# Fitting a minibinder to a cupin surface

How does a small protein grip a surface that mixes charged side chains, exposed backbone and nonpolar patches? Each polar group it buries gives up water and needs a new partner, while each nonpolar patch needs a matching shape. Our target, a quercetin dioxygenase-like cupin family protein from Actinomycetes, poses this problem across its strands and loops.

Target sequence: MNATDPANAADSAAGPDATVATDPAGQMTVLDLISDAPAPDPSRDRGAVHRHHSGDGANIITFSFAPGQSWPDHEAAHPITVQCLAGTLEFTVGERTVRLDPGVIVHLPAHVRHAVAAPADAGEPVNLLLLTMLT

Starting 70-residue minibinder: MIAYVDVVNKKGEPYRVKIDIAYWPRRGYYSLNIDVRDKDGYIVDHPYYESKSLLELLRKAEAVIEKVRQ

Computed backbone of the complex, before any changes:
């Protein structure tokens, strides 16, 4: 058995950066969104943002909110889905606010204005949003 | 291609703008991902664009840099 055969050297346990930089086939990208979530700075109004993946039909982004933090009213040029991975988050379009409980996912068409916030009384220090932009 | 542009706004506040342009053969377009980081490394803006025209994306990147300079 030839352990160094290029055909059998499919994606190793290397992180996303190593896969993107050195993998000519561009196969499976594995992301640990909880582990790699950004740390929010509670002294700021806005949550922290981390771009985990960009390419080939999707951008995968997380936002981390301390209680009371938000990303205010804005829009994306592409459809998005959003869901809460941890803690408590509220998602607002126009006058409608939805709590992103476990199992809830929201889809928005391109150019729909929206806002996200962790309530000021959120019980967890980090409230984590997954945003997938459909490109 | 990844490029970094260090920008100081009119109030003297430093920012680092990361510009990441890639071509996606299966999609047939270029993507532009921009991260605008303040002095503490906190992302304060993160726009995304795509276009079949690389020149159009470079113009959008310059517009973001100019917005930061304000």
């Amino acid at each position: 058995m030839n352990a160094t055969d290029p055909a059998n050297a499919a994606d190793s346990a290397a992180g996303p950066d190593a896969t993107v930089a050195t993998d000519p086939a561009g196969q499976m990208t594995v992301l640990d969104l909880i582990s790699d979530a950004p740390a929010p700075d509670p002294s700021r109004d806005r949550g922290a943002v981390h771009r985990h993946h960009s390419g080939d039909g999707a951008n995968i982004i997380t936002f981390s909110f301390a209680p009371g933090q938000s990303w205010p009213d804005h829009e994306a040029a592409h459809p998005i889905t959003v869901q809460c991975l941890a803690g408590t988050l509220e998602f607002t379009v126009g006058e409608r606010t939805v709590r992103l409980d476990p199992g809830v996912i929201v889809h928005l068409p391109a150019h729909v204005r929206h806002a996200v916030a962790a309530p000021a009384d959120a019980g967890e220090p980090v409230n984590l949003l997954l945003l997938t932009m459909l490109t | 291609m990844i490029a970094y542009v260090d920008v100081v706004n009119k109030k003297g506040e430093p920012y680092r703008v990361k510009i990441d342009i890639a071509y996606w053969p299966r999609r047939g377009y270029y993507s532009l991902n921009i991260d605008v980081r303040d002095k503490d490394g906190y992302i304060v803006d993160h726009p995304y664009y795509e276009s079949k025209s690389l020149l159009e994306l470079l113009r959008k990147a310059e517009a973001v840099i100019e917005k930061v300079r304000q």

Every structure here is a computed model of the two proteins together, and every outcome is predicted from such models rather than measured. All changes are in the binder, and each mutant is compared with the parent sequence, the best design so far.

## D38->Q and Y42->Q

Q: Binder D38 forms a salt bridge with target R44. Binder Y42 lies against that loop, hydrogen bonding to the backbone of target D41, R46, G47 and A48. What if both become glutamine?

A: The mutant comes out far behind in the prediction, with no reliable placement on the target. Glutamine offers neither a charge nor a ring, and either loss could be responsible.

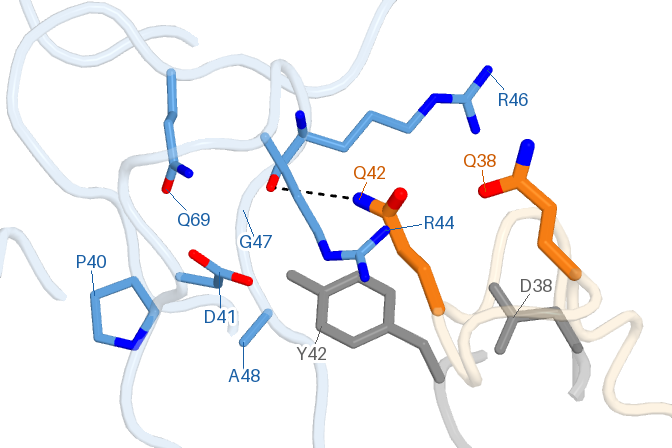
Y42->Q and D38->Q, with old side chains in gray, new ones in orange, and target residues including D41, R44 and R46 in blue. Here and below, any dashes link polar atoms that lie close in one sampled model; the text counts only contacts that most of the models share.

## D40->S and V44->S

Q: Binder D40 also pairs with target R44, while binder V44 makes a backbone hydrogen bond to target R46. How do two serines fare?

A: They give a poorer predicted binder. The backbone bond survives, but S40 offers target R44 only a hydrogen bond. Losing the charge pairing is a plausible cost.

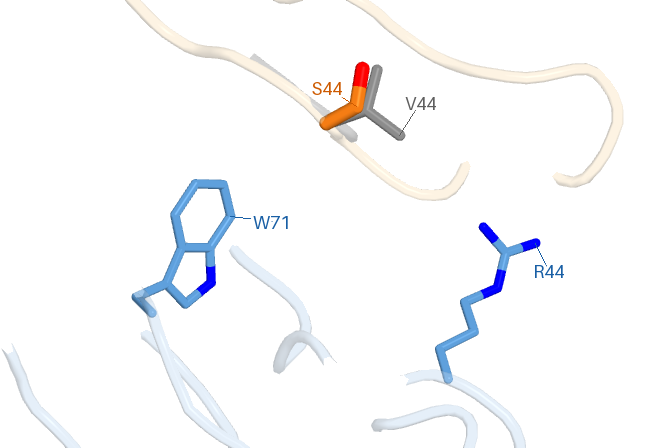
V44->S beside target R44 and W71.

## D38->F and Y48->Q

Q: Binder D38 pairs with target R44, and binder Y48 rests against target N59, H78, M133 and T135. What happens with phenylalanine and glutamine in their places?

A: This mutant falls far behind in the prediction and has no dependable modeled pose. It removes a salt bridge and a broad aromatic surface together, so the blame cannot be divided.

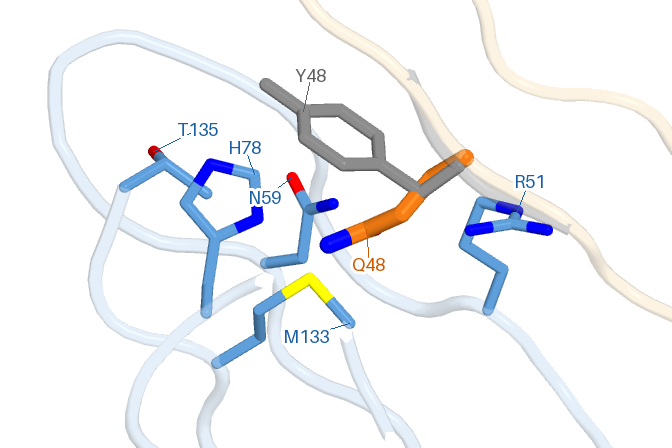
Y48->Q, laid onto the parent's pose, near target N59, H78, M133 and T135.

## I34->W and Y42->F

Q: Binder I34 bonds to target R51 through its backbone, and binder Y42 hydrogen bonds to the target loop. What do tryptophan at 34 and phenylalanine at 42 bring?

A: The result is a poorer predicted binder. W34 keeps the backbone bond, and F42 still lies against the loop but makes no hydrogen bonds. The pose shifts, and binder D35 loses its salt bridge to target R51. The missing hydroxyl may matter, as may the tryptophan's bulk.

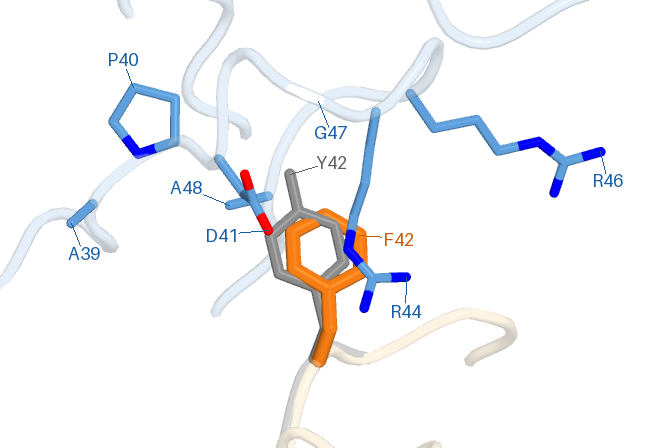
Y42->F against target D41, R44, R46, G47 and A48.

## D38->Q and D40->N

Q: Both binder aspartates form salt bridges with target R44. What if both become neutral amides?

A: The prediction puts this mutant far behind, without a trustworthy pose. Amides can still hydrogen bond, which suggests that this arginine needs negative charge opposite it.

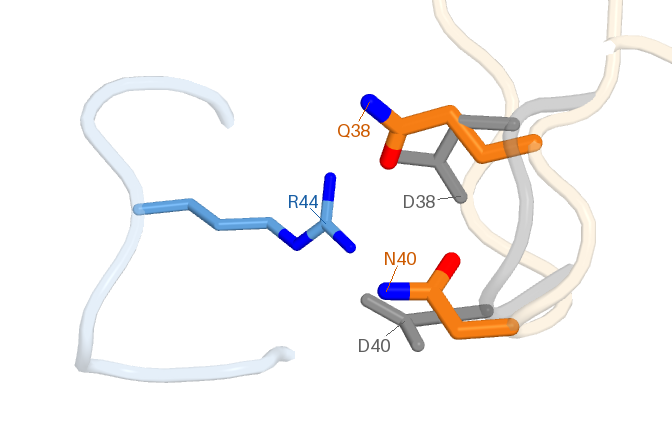
D38->Q and D40->N, laid onto the parent's pose, with target R44.

## Y29->H and Y42->Q

Q: Binder Y29 hydrogen bonds to target T135, and binder Y42 holds the loop around target G47. How do histidine at 29 and glutamine at 42 compare?

A: They come out behind in the prediction. In a shifted pose, H29 has no lasting contact and Q42 merely leans on target R44, though binder R27 gains a salt bridge to target D56. The setback is smaller than when Y42->Q accompanies D38->Q, hinting that D38 matters in itself.

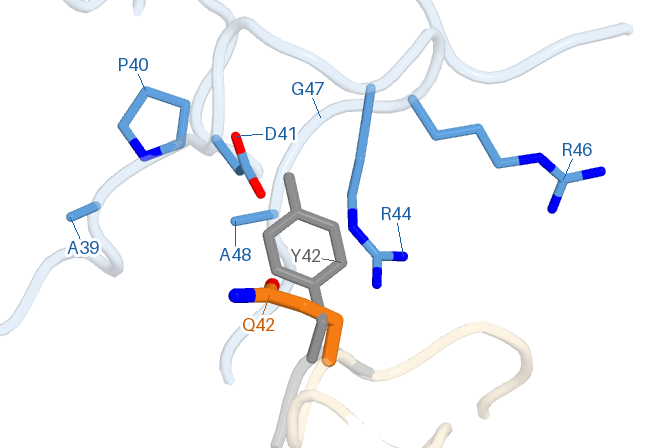
Y42->Q near target D41, R44, G47 and A48.

## V44->L and H46->L

Q: Binder V44 has its backbone bond to target R46. Binder H46 touches target V49, F63 and W71, and its backbone bonds to target R51. What do two leucines do?

A: This mutant is a better predicted binder and becomes the parent sequence. Both backbone bonds persist, and L46 settles against target R51 and I61. As the pose shifts, binder P47 gains a backbone bond to target R51 and binder D35 loses its salt bridge. Leucine may suit the nonpolar surface formed by isoleucine and the arginine's carbon chain.

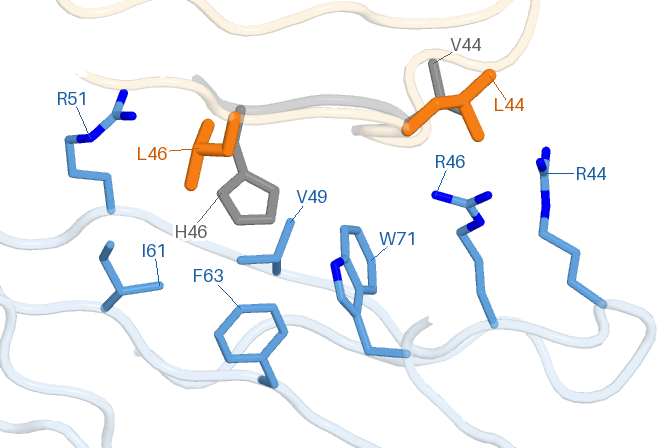
H46->L and V44->L among target R46, V49, R51, I61, F63 and W71.

## Y29->R and L44->V

Q: Binder Y29 now only grazes target T135, and binder L44 bonds through its backbone to target R46. What if 29 becomes arginine and 44 returns to valine?

A: The prediction is about level, so the parent sequence stays. R29 finds no steady partner, and V44 keeps the backbone bond. Unless these changes cancel, the preceding gain probably owes more to L46 than to L44.

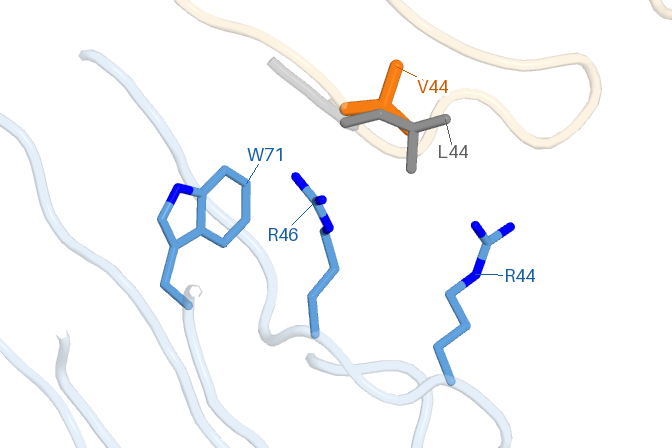
L44->V beside target R44, R46 and W71.

## R27->N and L46->N

Q: Binder R27 touches target D56 and bonds to the backbone of target T135. Binder L46 sits against target R51 and I61. How does asparagine fare at both?

A: It makes a far poorer predicted binder, with no convincing pose. Asparagine may be too short at 27, too polar at 46, or both.

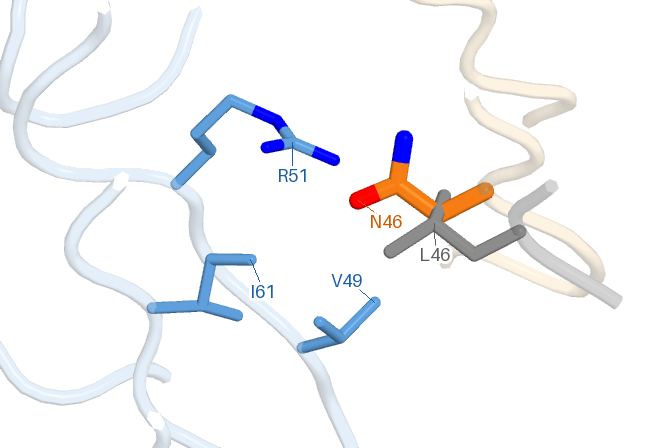
L46->N with target V49, R51 and I61.

## I34->W and I43->L

Q: Binder I34 now just brushes target R51, and binder I43 rests on target V49. What follows from tryptophan at 34 and leucine at 43?

A: The mutant lands far behind in the prediction. W34 makes a backbone bond to target R51, and L43 still meets target V49. Binder Y42 loses its bond to target D41, and binder E50 leaves target H78, but these small differences do not readily explain so large a drop.

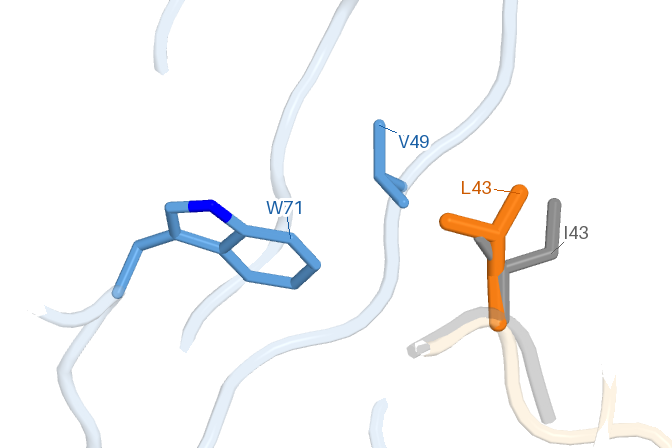
I43->L near target V49 and W71.

## W24->R and Y29->R

Q: Binder W24 lies against target S54 and G55, while binder Y29 hardly reaches target T135. What if both become arginine?

A: The mutant comes out ahead in the prediction, and both changes enter the parent sequence. R24 hydrogen bonds to the side chain of target S54 and the backbone of S54 and G55. Binder P47 loses its bond to target R51, and binder E50 its packing against target H78. Since R29 has no steady contact and also appears in a level mutant, R24's bonds are the likelier cause.

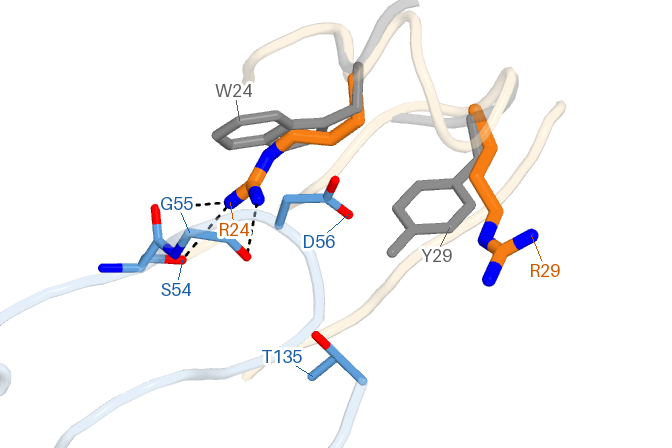
W24->R and Y29->R with target S54, G55, D56 and T135.

## L32->A and R37->E

Q: Binder L32 and R37, both in the third strand, make no lasting target contact. What do alanine and glutamate do there?

A: The mutant roughly ties in the prediction and is not kept. Neither new residue engages the target, which may explain the tie. Contacts appear elsewhere, including binder D35's salt bridge to target R51, without evident benefit.

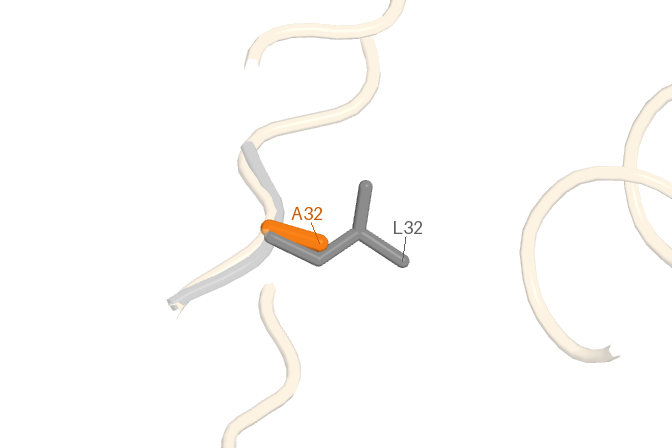
L32->A, with no target residue close enough to draw.

## D38->E and Y42->W

Q: Binder D38 pairs with target R44, and binder Y42 bonds to the nearby target backbone. How do their larger relatives perform?

A: Together they give a much poorer predicted binder. E38 keeps the salt bridge, and W42 covers the loop without hydrogen bonding to it. The pose shifts, binder R24 loses some bonds, and binder L46 trades target I61 for target H50. Size and geometry seem to matter even when charge and aromatic character are preserved.

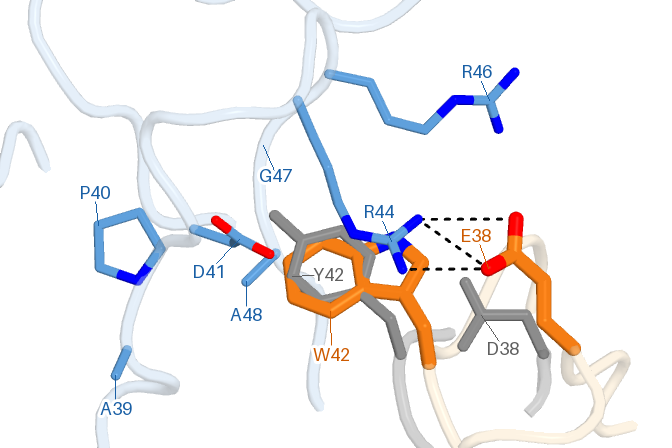
Y42->W and D38->E beside target D41, R44, G47 and A48.

## L44->W and L46->W

Q: Binder L44 makes its backbone bond to target R46, and binder L46 contacts target R51 and I61. What about two tryptophans?

A: They come out far behind in the prediction. W46 reaches target V49, I61 and F63, but W44 loses the backbone bond and only skims the surface. Binder R24 and Y42 lose bonds to target G55 and D41, respectively. The added bulk probably disturbs the wider fit.

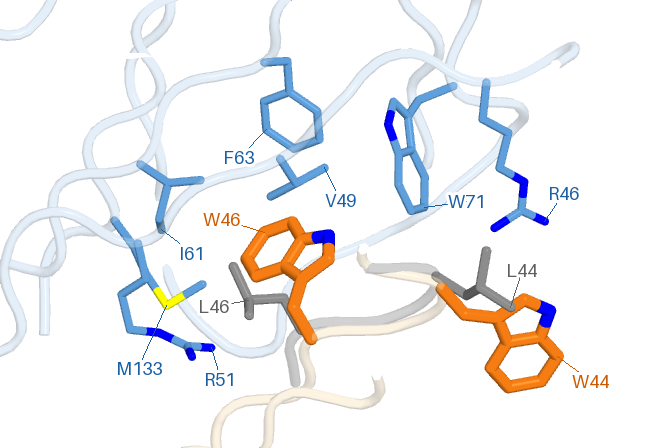
L46->W and L44->W among target R46, V49, I61, F63 and W71.

## R27->M and D40->N

Q: Binder R27 now forms a salt bridge with target D56 and bonds to target T135's backbone. Binder D40 pairs with target R44. What if both become neutral?

A: This is a poorer predicted binder. M27 only grazes target T135, N40 scarcely meets target R44, and binder R24 loses some bonds. The missing salt bridges are a likely cause, though their shares are unknown.

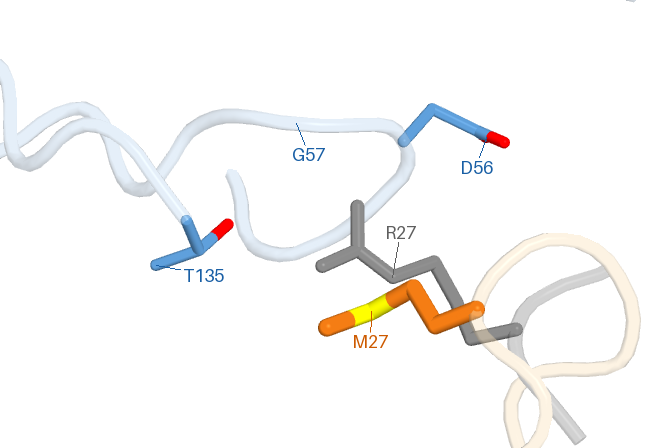
R27->M near target D56, G57 and T135.

## R26->E and E50->Y

Q: Binder R26 pairs with target D56 and hydrogen bonds to target Q27. Binder E50 lightly touches target H78 and T135. What do glutamate at 26 and tyrosine at 50 yield?

A: The prediction places this mutant far behind. Y50 rests against target H78 and T135, but E26 puts a negative charge beside target D56, and binder R24, N33 and L46 lose contacts. Repulsion plausibly outweighs any added packing.

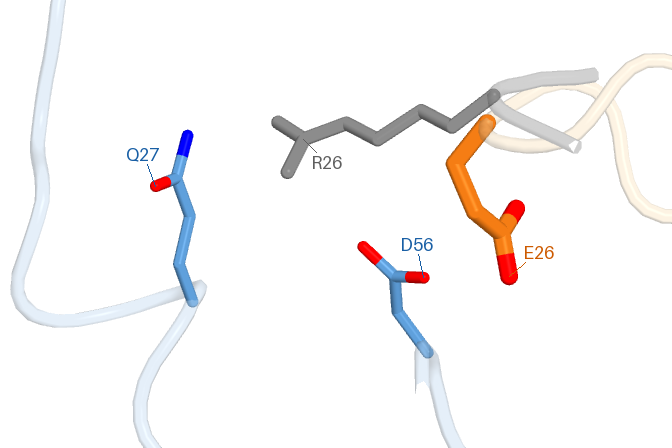
R26->E with target Q27 and D56.

## What this target wants

The best design carries W24->R, Y29->R, V44->L and H46->L. It is a far better predicted binder than the start, with a confidently modeled interface.

Final sequence: MIAYVDVVNKKGEPYRVKIDIAYRPRRGRYSLNIDVRDKDGYILDLPYYESKSLLELLRKAEAVIEKVRQ

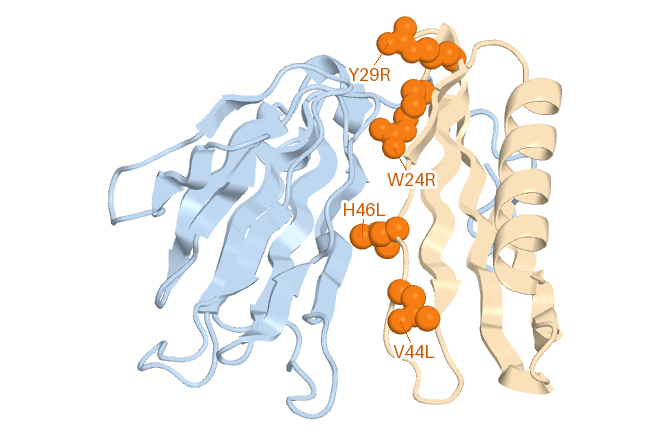
The final complex, with the target in pale blue, the binder in pale orange, and side chains that differ from the start as orange spheres.

Because the changes come in pairs, preferences at single positions are inferences. The predictions favor complementary charges: binder aspartates at 38 and 40 facing target R44, and arginines at 26 and 27 facing target D56. They also favor side chains that hydrogen bond to exposed target backbone, namely tyrosine at binder 42 and arginine at 24.

For packing, the favored design sets leucine at binder 46 against target R51 and I61, isoleucine at 43 on target V49, and tyrosine at 48 across target N59, H78, M133 and T135. Binder N33 hydrogen bonds to target R51 and S54, although no mutant tests it. Binder positions 34 and 44 contribute through their backbones, with valine or leucine acceptable at 44, while 29, 32 and 37 appear tolerant.

The predictions argue against neutralizing or reversing the paired charges, replacing the tyrosine at 42, putting a small polar residue at 46, or adding tryptophan bulk along this interface.